# Nanobody variants against a DUF6673 domain-containing protein

The target was a DUF6673 domain-containing protein from Eubacteriales.

Target sequence: MIRILGEEFELDTMDLDVSENIEKEMNRVPERLNNINGNVTRSQAIRETVNIVSDCFNGILGEGASKKIFKDKVNLKLAMKAFEELAIGIREEDAEVEKELDESIKKYSPNRVTRRNSNHQNKKNYNNKHNKK

Starting nanobody, numbered sequentially along the chain: DVQLVESGGGLVQAGGSLRLSCAASGFKFIEPLDYWGRQAPGKGREWVSGIVFGDGGRAYASSVKGRFTISRDNAKNTLYLQMNNLKPEDTALYYCARFGITEDQLKKYWGQGTQVTVSS

Backbone model:
Amino acid sequence: MIRILGEEFELDTMDLDVSENIEKEMNRVPERLNNINGNVTRSQAIRETVNIVSDCFNGILGEGASKKIFKDKVNLKLAMKAFEELAIGIREEDAEVEKELDESIKKYSPNRVTRRNSNHQNKKNYNNKHNKK
Amino acid sequence: DVQLVESGGGLVQAGGSLRLSCAASGFKFIEPLDYWGRQAPGKGREWVSGIVFGDGGRAYASSVKGRFTISRDNAKNTLYLQMNNLKPEDTALYYCARFGITEDQLKKYWGQGTQVTVSS
Repeated sequence: MIRILGEEFELDTMDLDVSENIEKEMNRVPERLNNINGNVTRSQAIRETVNIVSDCFNGILGEGASKKIFKDKVNLKLAMKAFEELAIGIREEDAEVEKELDESIKKYSPNRVTRRNSNHQNKKNYNNKHNKK
Repeated sequence: DVQLVESGGGLVQAGGSLRLSCAASGFKFIEPLDYWGRQAPGKGREWVSGIVFGDGGRAYASSVKGRFTISRDNAKNTLYLQMNNLKPEDTALYYCARFGITEDQLKKYWGQGTQVTVSS
């Protein structure tokens, strides 16, 4: 689950077709930004920038994603925040898979020290899923 | 006006590493795109790597992917390019560029560049 401005989307970052499409769409954004005419007004620059971001969201998350995220607003700060949340969400999905693999490896190595020694501060978890700090 | 000043270039042996910096100064504006480009002698400008919205997304030309890493320190208003496993074909004038939306319009800024020379 990736959450963007409070809206949730499923994105399987471990699927090859999805991963290649994410790379394609993310690389397209700086190219399109670089191609904006350097003499457009502030309002036109905002509009074009938000459109470029919206197209990226629709390309990665599916048709209608940008409307779900932005609703009726054309707002540069929201577009910037949403794009940052996408990038963070992808990294967090990848990190969760790595964590699950590490836990699986530890099951096959029973003489390893438990990982309780340090982790996230301070939401309590049940027993020992907490790993922490 | 914004000034962009690159540093960190120099002469390095093939296989070596350099870290380029681009310090920005000037008025506040929103920067949709920061990037590094390069220009080899007798050739046109080549796009190398960019950051969208400060740290929202990073892109690389295929020729440098896996060897170069772009980053930005927003507090210092400085863009970086870590270049590893350098090859003679990376020899070029490296320049940073910034696109900003000011109070009036979109403006594009370029630095003067820093020379990177990779010997075989």

All structures and binding outcomes here were predicted by a model, and none was measured experimentally.

## CDR1 and CDR3 around target N34 and R42

Step 1 swapped L33K in the binder's CDR1 and was predicted to bind more weakly than the starting design, which remained the template, the best design so far. The leucine had rested against target P30, L33 and N34, whereas the lysine variant could not be placed reliably. A charge was probably unwelcome on this largely nonpolar patch.

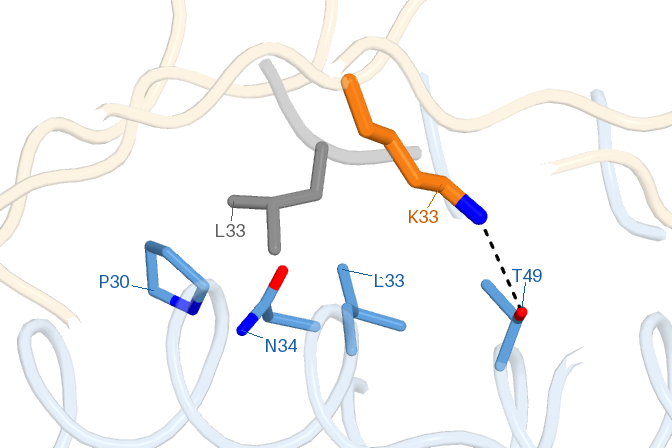
Binder L33K beside target P30, L33, N34 and T49, with the old side chain in gray, the new one in orange and target residues in blue. The close-ups each come from a single predicted structure, whose polar contacts are dashed; the text counts only contacts that most of the models share.

Step 2 made K107S/K108F in CDR3, and predicted affinity decreased sharply. Binder K107 had no consistent partner, but K108 had hydrogen-bonded to the backbone of target N34 and I36. The variant had no dependable pose. A rigid ring may have fitted poorly at the end of that target helix, though the two swaps were not separated.

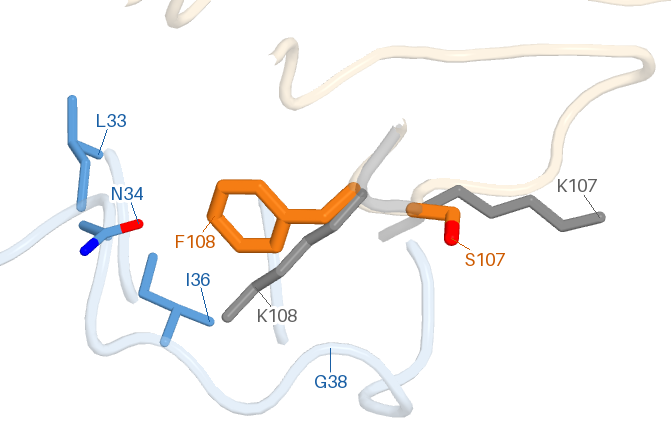
Binder K107S/K108F, overlaid on the template's pose, near target L33, N34, I36 and G38.

Step 3, L33M/L106E, was far less likely to bind, by the model. Binder L33 had touched target P30, L33 and N34, while L106 in CDR3 had nestled against target I36, V40 and A45 and paired with the V40 backbone. No convincing complex emerged. Burying a carboxylate among those nonpolar groups seemed the likelier problem, but the methionine may have contributed.

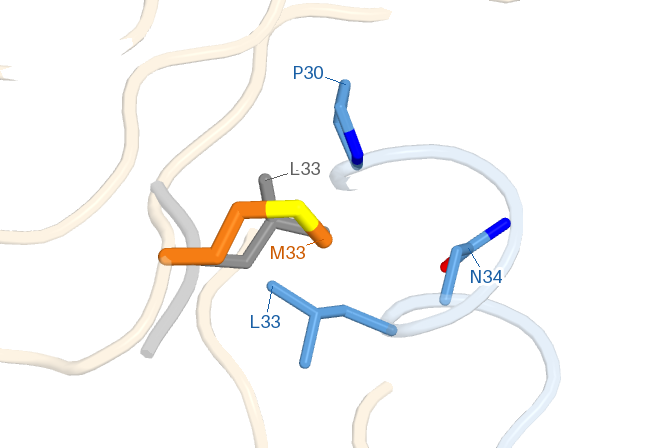
Binder L33M, overlaid on the template's pose, near target P30, L33 and N34.

Step 4 tried K108H alone and was predicted to diminish binding greatly. The lysine had reached the backbone of target N34 and I36, but with histidine the binder's placement became uncertain. A swap at 108 was thus enough for a large loss, and an awkwardly placed aromatic ring could explain both this step and step 2.

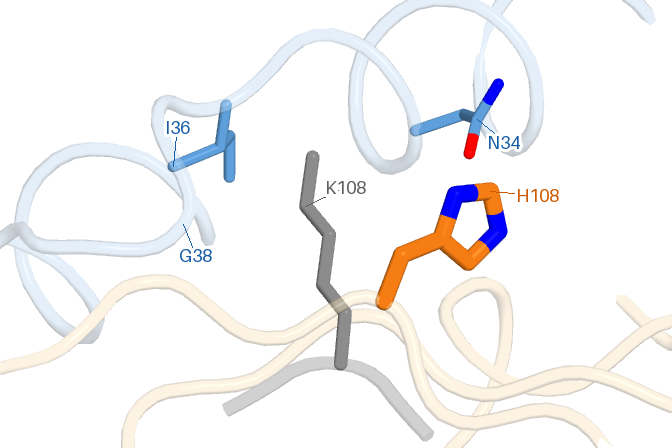
Binder K108H, overlaid on the template's pose, near target N34, I36 and G38.

Step 5, T102Q in CDR3, was predicted to bind much more weakly. The threonine's backbone had hydrogen-bonded to target R42, and the variant settled into no trustworthy pose. Since glutamine offers the same backbone, that contact did not explain the loss. The short, branched threonine may have helped shape the loop.

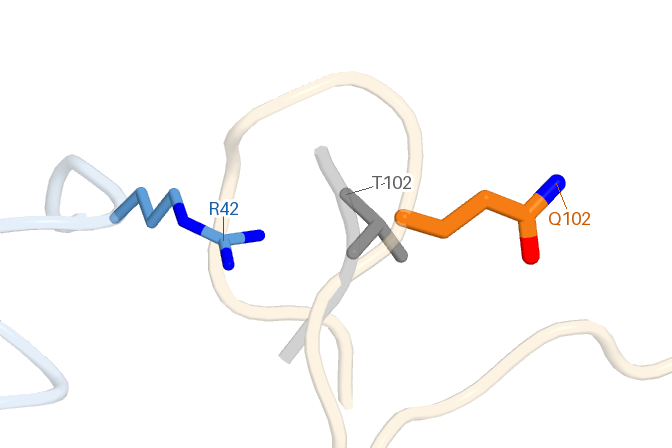
Binder T102Q beside target R42.

## The CDRs across the helical face

Step 6 combined F53L/G56F in CDR2, and predicted affinity fell steeply. Binder F53 had lain against target T49, V53, M80 and F83, a mostly hydrophobic surface suited to a ring. G56 had only grazed target M26, F83, E84 and A87. The variant could not be positioned with confidence, so an underfilled site at 53 and crowding at 56 both remained possible.

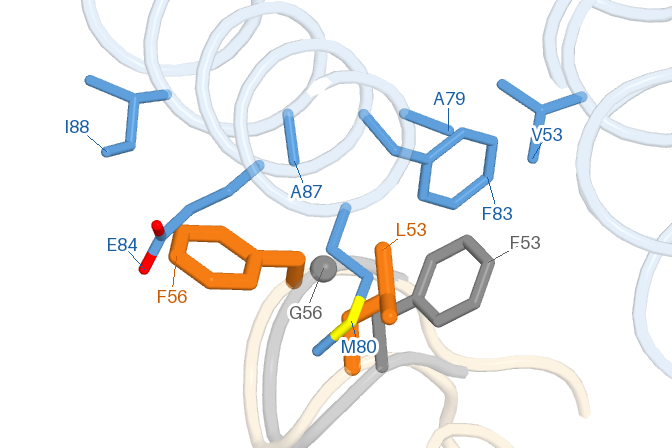
Binder F53L/G56F, overlaid on the template's pose, near target V53, A79, M80, F83, E84, A87 and I88.

Step 7, P32L in CDR1, was predicted to bind much more tightly and became the template. The proline had packed against target L33, and the leucine lightly brushed target L33, T49 and L76. Binder F53 gained contact with target L33 as F99 lost it, and binder A59 left target N27. Such light leucine contacts hardly accounted for the gain. Removing proline's backbone constraint may have let the neighboring loops seat better.

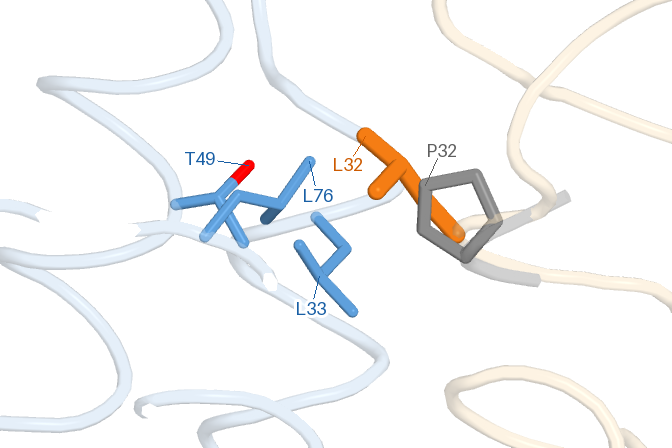
Binder P32L near target L33, T49 and L76, with the old binder overlaid on the new pose.

Step 8 paired G56A/F99V, in CDR2 and CDR3, and was predicted to boost binding, so both swaps were carried forward. The alanine packed against target F83 and E84, which glycine had merely skimmed. Binder F99 had leaned on target N34, whereas valine only just reached target L33 and N34. Binder L106 and K108 also lost packing against target V40 and G38, respectively. The added methyl plausibly filled a small gap, although neither swap was tested alone.

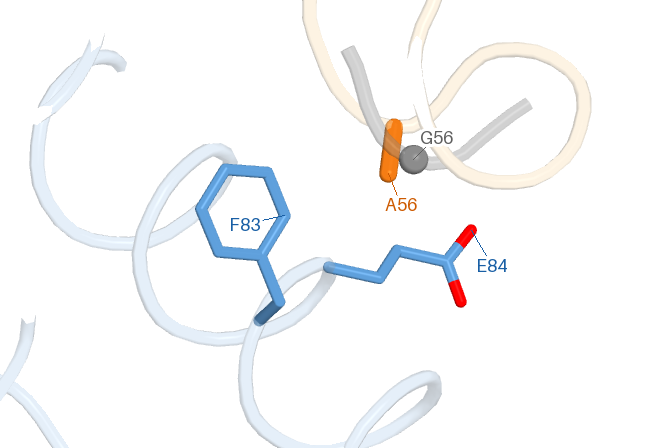
Binder G56A beside target F83 and E84.

## CDR3 along the target loop

Step 9, Q105G/K107S, left predicted affinity about the same, and the template was kept. Binder Q105 had rested on target T41, while glycine made only glancing contact with target V40, T41 and R42. Position 107 still had no regular partner. The backbone hydrogen bonds from binder T102 and D104 to target R42, and from L106 to target V40, disappeared without evident cost.

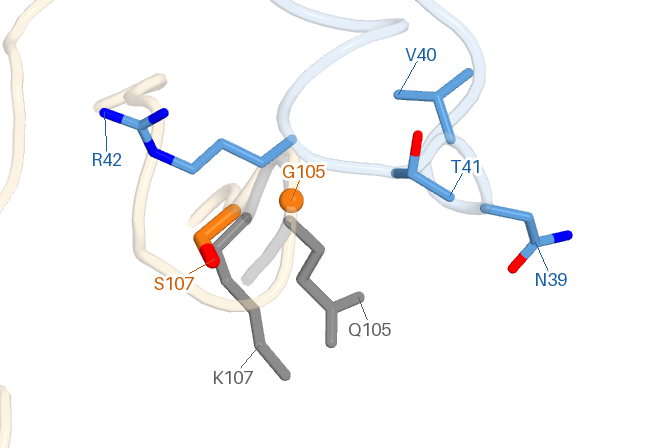
Binder Q105G/K107S near target N39, V40, T41 and R42.

Step 10 made Q105R, which was predicted to bind about as tightly as the template and was not retained. Arginine lay against target T41 as glutamine had, and binder L106 regained its packing with target V40. The side chain at 105 appeared to matter little.

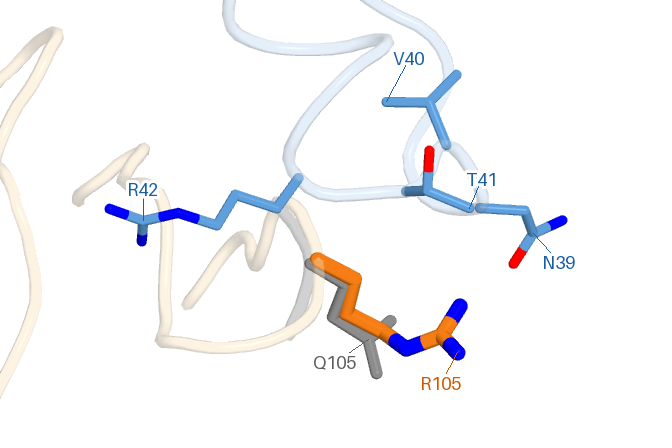
Binder Q105R near target N39, V40, T41 and R42.

## CDR1 and CDR2 around target L76 and F83

Step 11, I30F/A56Y, was predicted to diminish binding, so the template stood. Binder I30 had contacted target L76 and M80, while phenylalanine met L76 and K77. Tyrosine at 56 reached the same target residues as alanine, F83 and E84. Either the lost hydrophobic contact with M80 or the extra bulk at 56 could have been responsible.

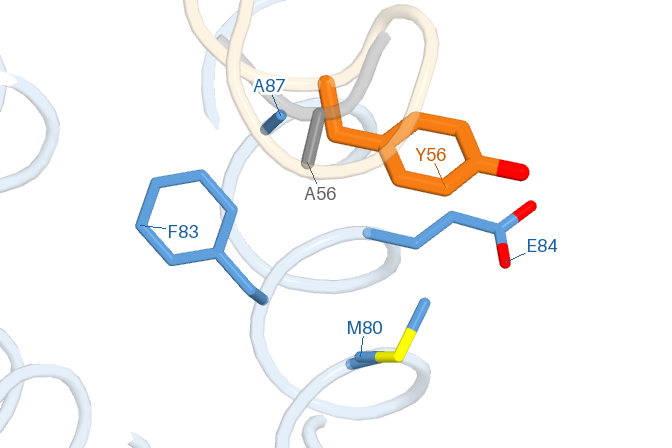
Binder A56Y near target M80, F83, E84 and A87, with the old binder overlaid on the new pose.

Step 12 swapped L32F and was less likely to bind, by the model, so leucine stayed. In this template the leucine packed against target L33, and phenylalanine extended that packing to target T49 and L76. Binder L106 picked up target V40, but I101 lost target A45. The ring may have made its contacts at the expense of the neighboring CDR3's fit.

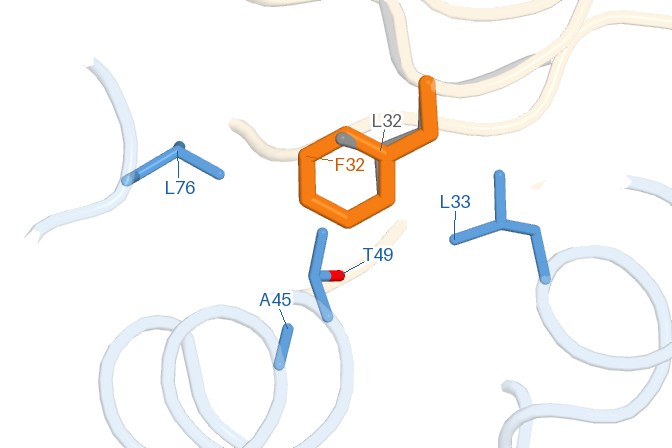
Binder L32F near target L33, A45, T49 and L76.

Step 13 introduced K28T/G57F, and predicted affinity increased, making this the template. Neither residue at 28 in CDR1 engaged the target consistently. In CDR2, G57 had scarcely reached target F83, whereas phenylalanine packed against both M26 and F83, good partners for an aromatic ring. That contact was the more obvious explanation, but an effect of K28T could not be excluded.

Elsewhere, binder F29 met target R42, and L106 formed a backbone hydrogen bond with target N39. Binder V52 lost target V29, A56 lost target F83, and T102 lost its hydrogen bond to target R42.

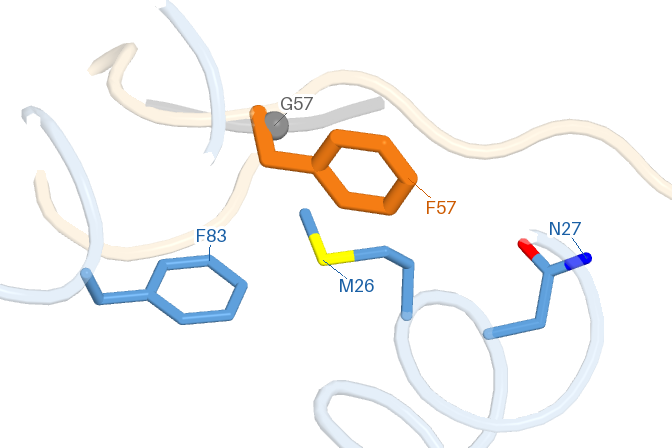
Binder G57F near target M26, N27 and F83.

## CDR3 around target N39

Step 14, D104E/Q105R, made no appreciable difference to predicted binding and was set aside. Glutamate kept the backbone pairing with target R42. Arginine traded glutamine's hydrogen bond and packing at target N39 for contact with T41. Binder L106 lost its hydrogen bond to target N39 but packed against V40, so the two arrangements seemed roughly equivalent.

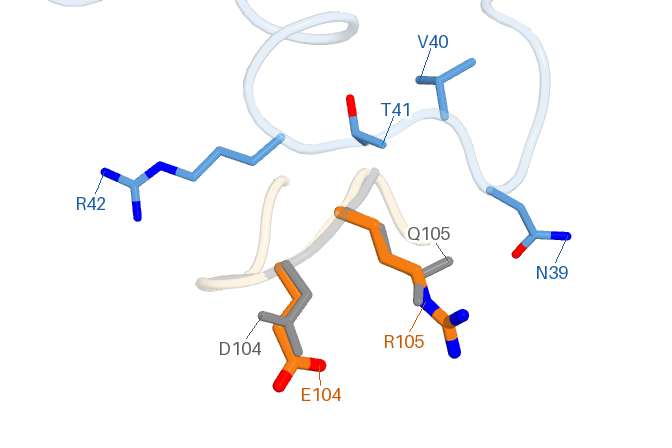
Binder D104E/Q105R near target N39, V40, T41 and R42.

Step 15 made Q105E/K108I, and predicted affinity held roughly level, leaving the template unchanged. Glutamate gave up target N39 and only brushed V40, T41 and R42, while binder L106 lost its bond to N39. Isoleucine grazed target N34 without the lysine's hydrogen bonds to N34 and I36. Those bonds therefore looked dispensable here. The losses in steps 2 and 4 may instead have reflected ring shape or a less forgiving template.

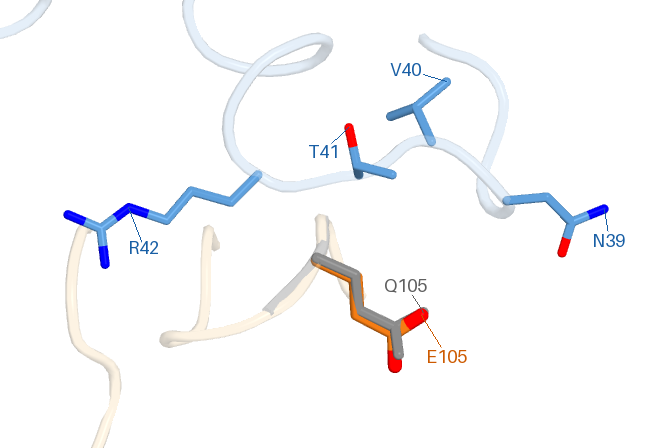
Binder Q105E near target N39, V40, T41 and R42.

## The interface as a whole

The best design came from step 13 and carried K28T/P32L/G56A/G57F/F99V. It was predicted to bind much more tightly than the start, with a confidently modelled interface.

Final sequence: DVQLVESGGGLVQAGGSLRLSCAASGFTFIELLDYWGRQAPGKGREWVSGIVFGDAFRAYASSVKGRFTISRDNAKNTLYLQMNNLKPEDTALYYCARVGITEDQLKKYWGQGTQVTVSS

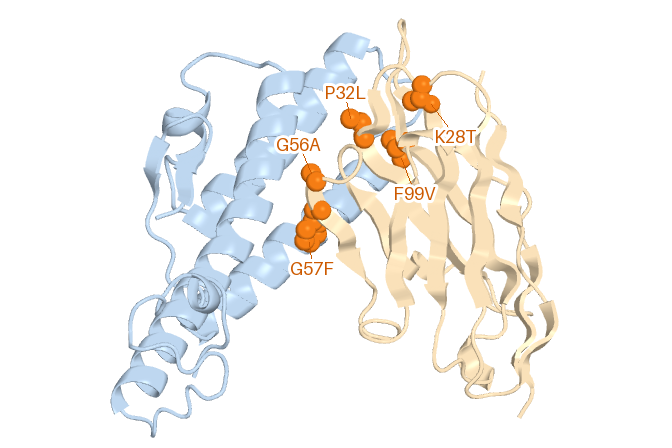
The whole final complex, with the target in pale blue, the binder in pale orange and side chains that differ from the start as orange spheres.

The predictions favored well-sized hydrophobic side chains against the target's helices. Binder F53 and F57 supplied rings around target F83, I30 covered target L76 and M80, and binder L32 and L33 sat on the helix bearing target P30, L33 and N34. Leucine suited position 32 better than proline or phenylalanine. Alanine was favored at 56, although swaps there, like those at 30, 53 and 57, were only tested in pairs.

In CDR3, the favored design kept nonpolar I101 and L106 against target A45, with backbone pairing along target N39, V40 and R42. Position 105 accepted varied side chains, and several hydrogen bonds could go without predicted cost. The predictions argued against lysine at binder 33, glutamine at 102 and aromatic rings at 108 and, less certainly, against a charge at 106, a smaller residue at 53 or a large ring at 30 or 56.